Student: What is the target, and where does the binder sit?

Tutor: It is a bacterial glycine cleavage system H protein. The binder, a nanobody, covers an acidic patch of strands and loops flanked by helices. The structures and outcomes are all model predictions, untested by experiment.

Student: Here are the sequences, each numbered sequentially rather than by an antibody scheme.

Target: MKYTEEHEWLRVEDDVVVVGITAHASEQLGDVVFVELPEVGTEVSKDDDAVVIESVKAASDILSPLDGEIVEVNEVLADEPGKVNEDPEGDAWFFKIKASDPSQMDDYMDEAAYKKFIG

Starting binder: QVQLQESGGGLVQAGGSLRLSCAASGSNFSTYVMGWYRQAPGKEREFVATITSRGRTGYADSVKGRFTISRDNAKNTVYLQMNSLKPEDTAVYYCAVAERSGGLRIYEYNYWGQGTQVTVSS

In silico complex, binder last:
Amino acid sequence: MKYTEEHEWLRVEDDVVVVGITAHASEQLGDVVFVELPEVGTEVSKDDDAVVIESVKAASDILSPLDGEIVEVNEVLADEPGKVNEDPEGDAWFFKIKASDPSQMDDYMDEAAYKKFIG
Amino acid sequence: QVQLQESGGGLVQAGGSLRLSCAASGSNFSTYVMGWYRQAPGKEREFVATITSRGRTGYADSVKGRFTISRDNAKNTVYLQMNSLKPEDTAVYYCAVAERSGGLRIYEYNYWGQGTQVTVSS
């Protein structure tokens, strides 16, 4: 599993990468009330806009961590945004991306490095 | 310090339109995330619309397709175009500015306007 400095987690499942936010990010956001997911089939480059998140106190976004194609989104988050707070590192994944350059994963932190990063 | 001034509220019949404006003081407007929230009597404040510094927008389901948020960075102003208004849109509408918190892509809404009343009669 890999982690970004923007508090995203990335998990490889078969030929795709599953993207979500860490529990740390979920706590910083507070109660999530709105999630806008990307459209399936969208081609993205690293740092393109992917997800918009609104909470009772904050706004946030997820930029794509990789070049690739969005192949699946977790539609339940649009209907039940509070799931982001309930299970951020499990059931509340945001999208799956088929990476066009899997070597981009090599620059991201492992769990030990991420835990040092957040202190 | 950011100061926010909403305008454009008023009384309108159902099916009508209003355009809210929110003027912001300060030189960093283009870096802010801006949002509209609303509060009806006896209810909690709820999310309406957001626009990021790069212009990506988001909308609550209850207003999607009827409301449009936009920003004019040259005028330090965010707008909410409200079409096809319904009585349930009656509320005080608040403009808010979110700033980045703690080096994260999390933008806390630290500055709020005083609100402008929107009343939609049937």

Each candidate makes swaps in the parent, the best design so far. In CDR3, binder Y107 and Y109 lie against target A59 and form backbone hydrogen bonds to A59 and K57 respectively. Y109 also hydrogen-bonds to target E54. With Y107N and Y109F, does the binder hold on differently?

Tutor: Yes, its predicted hold is far weaker, with no reliable pose. A ring and a hydroxyl go together, so neither swap can be singled out.

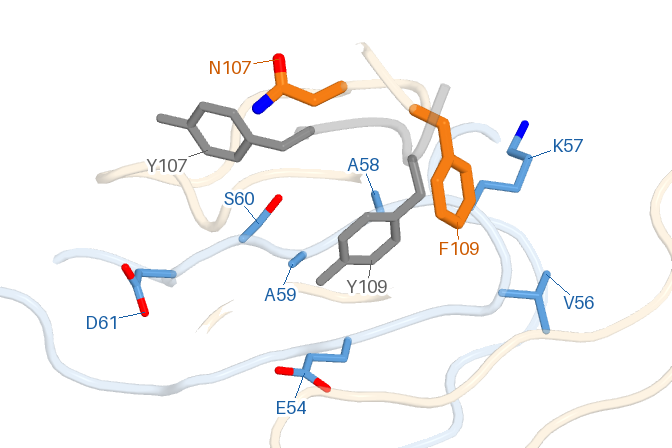
Y107N and Y109F near target E54, K57 and A59, with old side chains gray, new ones orange and target residues blue. Throughout, dashed lines are the polar contacts of just the one model drawn; some don't hold up in repeat predictions, and the text doesn't count them.

Student: Is Y107L alone, replacing the ring against target A59, a gain or a loss?

Tutor: Seemingly a loss, and the model again finds no convincing pose. Hydrophobic bulk alone may not substitute for tyrosine.

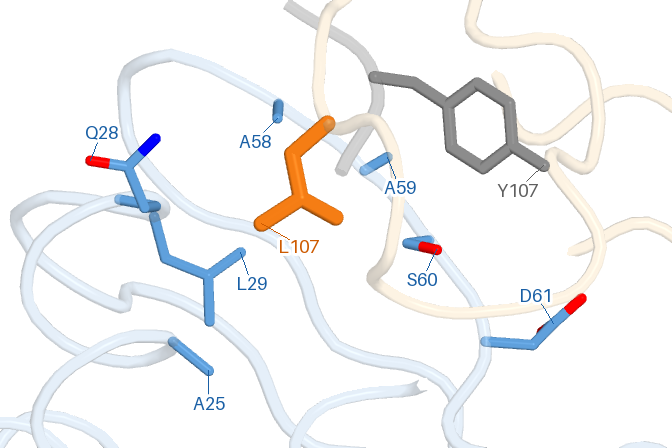
Y107L near target Q28, L29 and A59.

Student: Binder Y59 in CDR2 only grazes target F34. Does Y59V make it stickier?

Tutor: Yes, stickier in the prediction, and this becomes the parent. Valine also grazes F34, while binder R54 loses contact with target L63, so the contacts don't explain the gain.

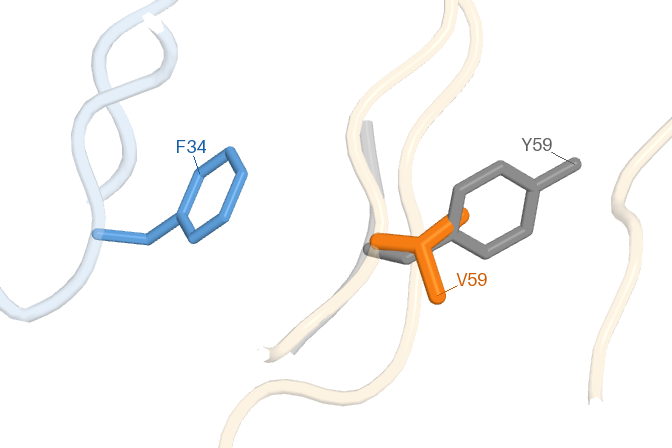
Y59V beside target F34.

Student: Binder G58 also brushes target F34. How would you characterise G58D?

Tutor: Very unfavourable: predicted binding suffers and the pose becomes uncertain. Aspartate may crowd the backbone or repel nearby target E36.

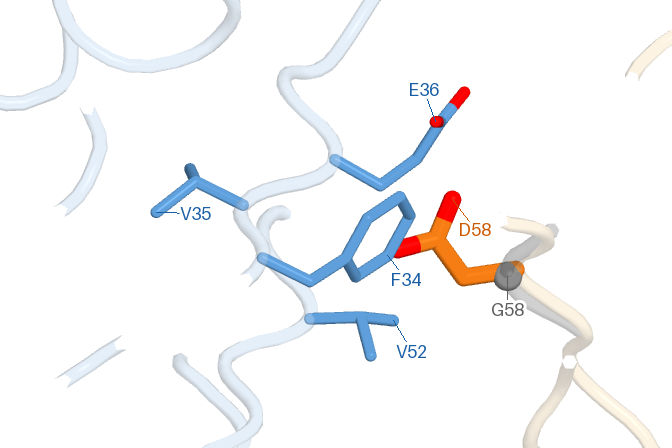
G58D laid onto the parent's pose, near target F34, E36 and V52.

Student: Binder E108 lightly touches target K57 and A58. Is E108I tolerated?

Tutor: Yes, and computed affinity even improves, so it is kept. Isoleucine touches the same residues just as lightly. Shedding a negative charge may suit this acidic target.

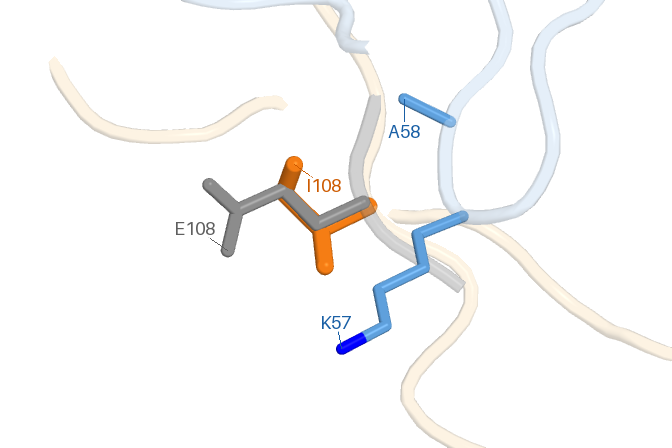
E108I beside target K57 and A58.

Student: Is Y107H likely to hurt, at the tyrosine lying on target A59?

Tutor: Yes, it is predicted to hurt badly. Histidine keeps the backbone bond but no longer packs against A59, and binder K64 loses its salt bridge to target E36. The smaller, more polar ring probably fits less well.

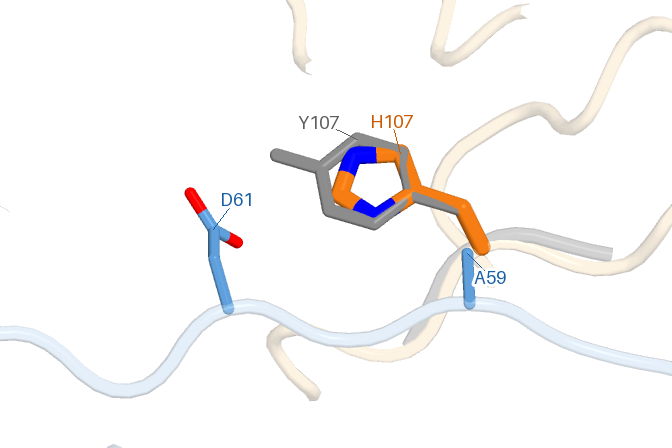
Y107H near target A59 and D61.

Student: Binder V59 skims target F34, while binder R105 forms a salt bridge with D61 and lies against E6 and L63. Do V59Y and R105D change the hold?

Tutor: Yes, the modelled hold weakens. Tyrosine only brushes F34 and E36. Aspartate keeps a backbone bond to target S60 but loses the bridge and sits near negative E6. Repulsion is plausible, though either swap could contribute.

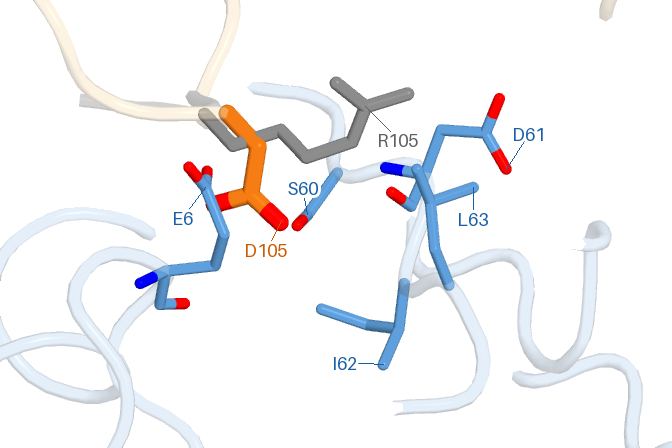
R105D near target E6, S60, D61 and L63.

Student: Binder L104 rests against target H7 and Q28. Is L104V a gain or a loss?

Tutor: A predicted gain, and it carries forward. Valine keeps H7 and gives up Q28. The shorter side chain may settle more easily, though no new contact accounts for it.

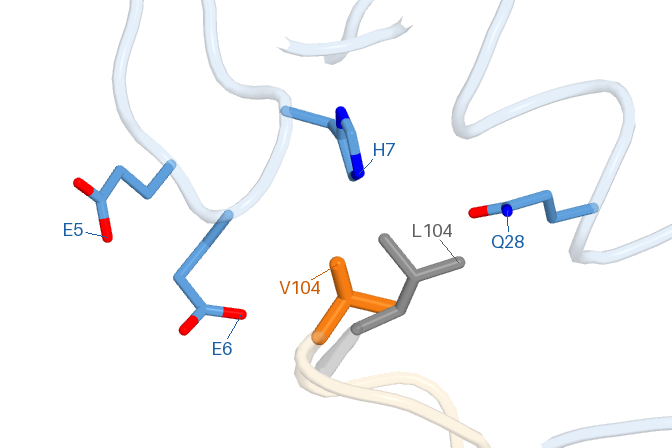
L104V near target H7 and Q28.

Student: Binder G103 just reaches target E6, and I108 skims K57 and A58. Do G103D and I108G make it stickier?

Tutor: No, it is predicted to be much less sticky, with no dependable pose. An acid near E6 could repel, and glycine could loosen CDR3, but the effects can't be separated.

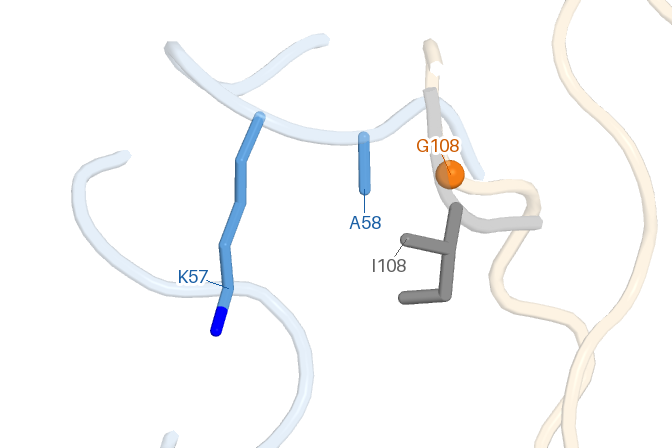
I108G near target K57 and A58.

Student: Binder T52 hardly reaches target D61, while Y109 hydrogen-bonds to E54 and covers K57 through A59. How would you characterise T52R with Y109I?

Tutor: Favourable: computed binding improves, and both join the parent. Arginine forms salt bridges with target E54 and D61 and hydrogen-bonds to the S60 backbone. Isoleucine retains only the K57 packing and backbone bond. Binder R54, R56 and R105 also gain salt bridges. Charge pairing may drive this, but the pair alone can't establish that.

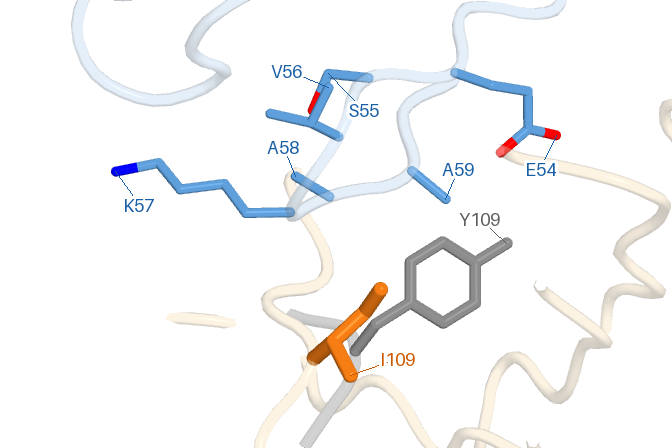
Y109I near target E54, K57, A58 and A59.

Student: With binder R52 bridging target E54 and D61, is R52Q tolerated?

Tutor: No, predicted affinity falls. Glutamine merely brushes target V52, S60 and D61. It is long and polar, but presumably lacks the charge these acids favour.

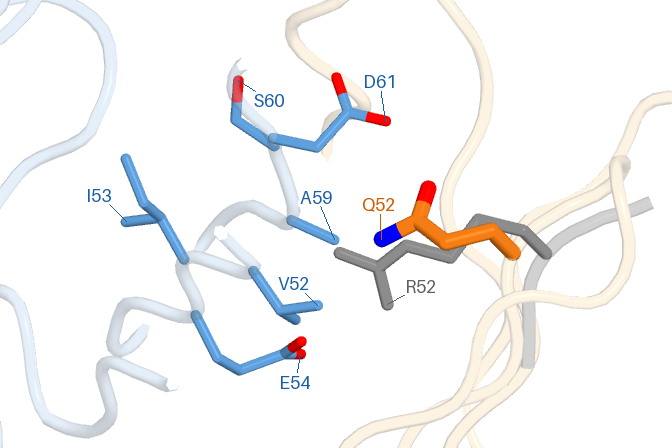
R52Q near target V52, E54, S60 and D61.

Student: Would R52N, replacing that same bridging arginine, hurt?

Tutor: Yes, the model expects it to. Asparagine finds a hydrogen bond to target D49, but both bridges vanish and binder T50 lets go of target E54. A neutral bond seems poor compensation.

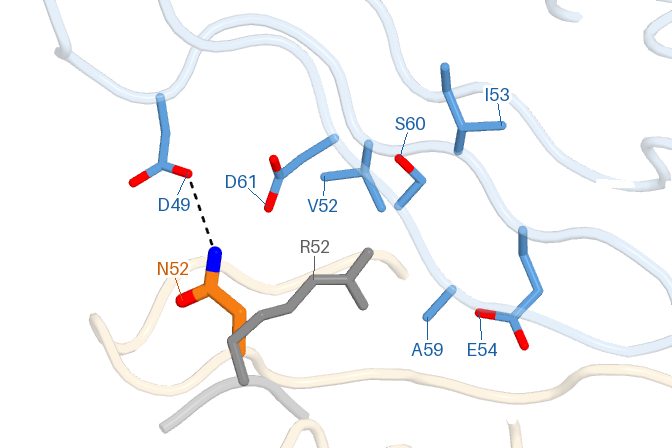
R52N near target D49, E54 and D61.

Student: Binder Y32 and N110 have no steady contact with the target. Do Y32N and N110D change the hold?

Tutor: Not really; the prediction is about the same, and the parent stays. Neither new residue engages the target, which probably explains the tolerance.

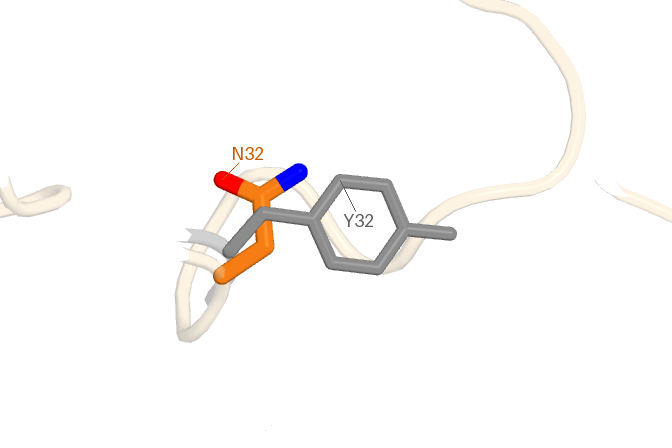
Y32N, with no target residue close enough to draw.

Student: Binder R105 now forms a salt bridge with target E8, hydrogen-bonds to the D61 backbone and lies against E6, D61 and L63. Is R105F a gain or a loss?

Tutor: A large predicted loss. Phenylalanine keeps the E6 packing and a backbone bond to target S60, but loses E8, D61 and L63. As with aspartate, the missing positive charge likely matters.

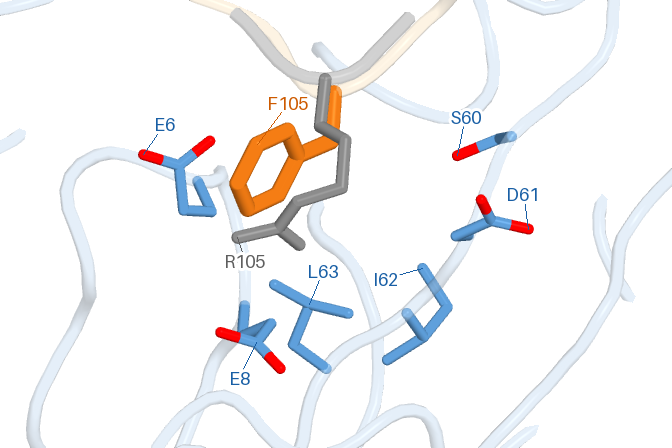
R105F near target E6, E8, D61 and L63.

Student: Does R52T, replacing the arginine between target E54 and D61, make it stickier?

Tutor: No, far less sticky in the model. Threonine only grazes target V52 and D61, and binder R54 and R56 lose salt bridges too. Since I109 remains, this points to arginine as the source of the earlier paired gain.

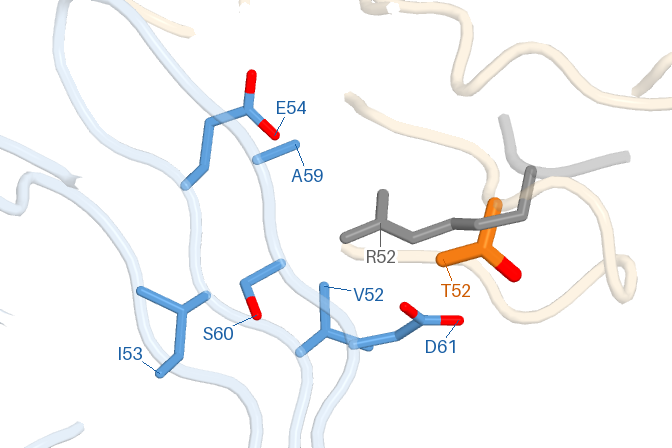
R52T near target V52, E54 and D61.

Student: Binder T57 brushes target E36 and V52, and I108 brushes Q28, K57 and A58. How would you characterise T57N with I108L?

Tutor: Unfavourable: predicted binding suffers. Those light contacts persist, though binder R54 loses its bridge to target D61. Both swaps remove branching next to the backbone, which might alter loop shape, but neither is isolated.

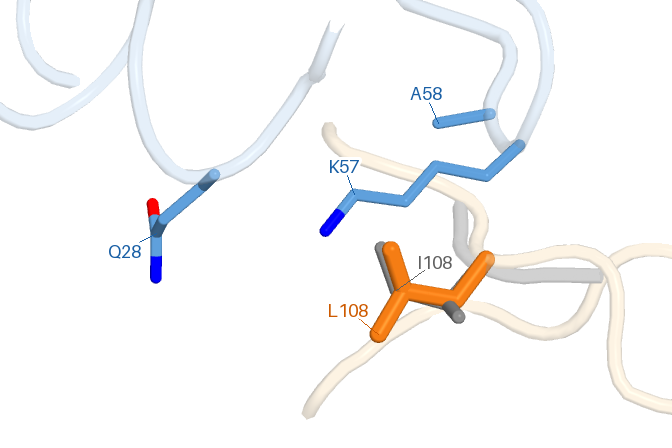
I108L near target Q28, K57 and A58.

Student: Binder V59 still skims target F34. Is V59Y tolerated alone?

Tutor: No, computed affinity drops sharply. Tyrosine hardly touches F34, while binder R54 loses its D61 bridge and binder I106 shifts from target A25 to L29. Valine's advantage may be indirect, through how it supports CDR2.

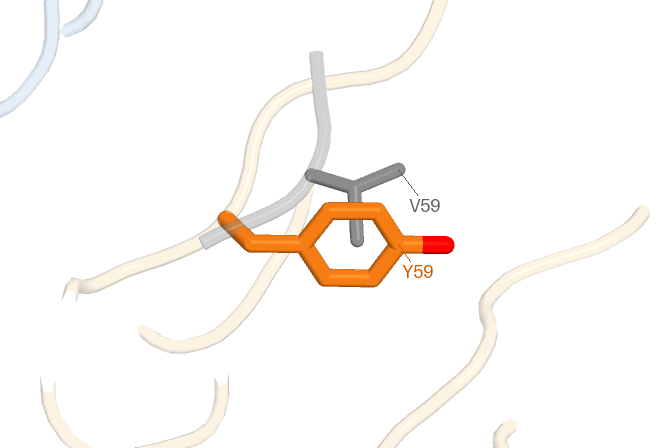
V59Y, with no target residue close enough to draw.

Student: Which design comes out best overall?

Tutor: The one carrying T52R, Y59V, L104V, E108I and Y109I. It is predicted to bind far better than the start, with a confidently modelled interface.

Final binder: QVQLQESGGGLVQAGGSLRLSCAASGSNFSTYVMGWYRQAPGKEREFVATIRSRGRTGVADSVKGRFTISRDNAKNTVYLQMNSLKPEDTAVYYCAVAERSGGVRIYIINYWGQGTQVTVSS

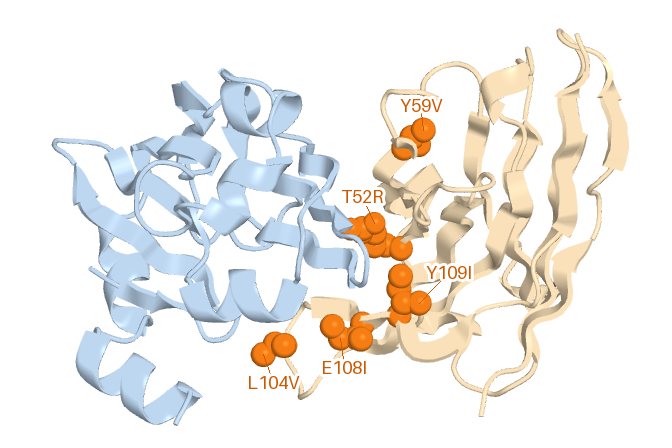
The final complex, with the target pale blue, the binder pale orange and side chains that differ from the start as orange spheres.

Student: What does this target want from a binder?

Tutor: The predictions favour arginines facing its acids. Binder R52 bridges target E54 and D61, and R105 reaches E8; every replacement tried for either fares worse. Binder R54, R56 and R100 add bridges to target D49, D61 and E6.

Binder Y107 and I109 make backbone bonds to target A59 and K57, and tyrosine beats every alternative tried at 107. Binder F47 packs against target V33, F34 and E54, T50 hydrogen-bonds to E54, and I106 rests on A25 and Q28, though these go unvaried. At the edges, the model prefers compact, branched hydrophobic residues: valine at binder 59 and 104, isoleucine at 108.

The predictions argue against losing arginine at binder 52 or 105, restoring the large ring at 59, and introducing acids close to the target's own, as at 58.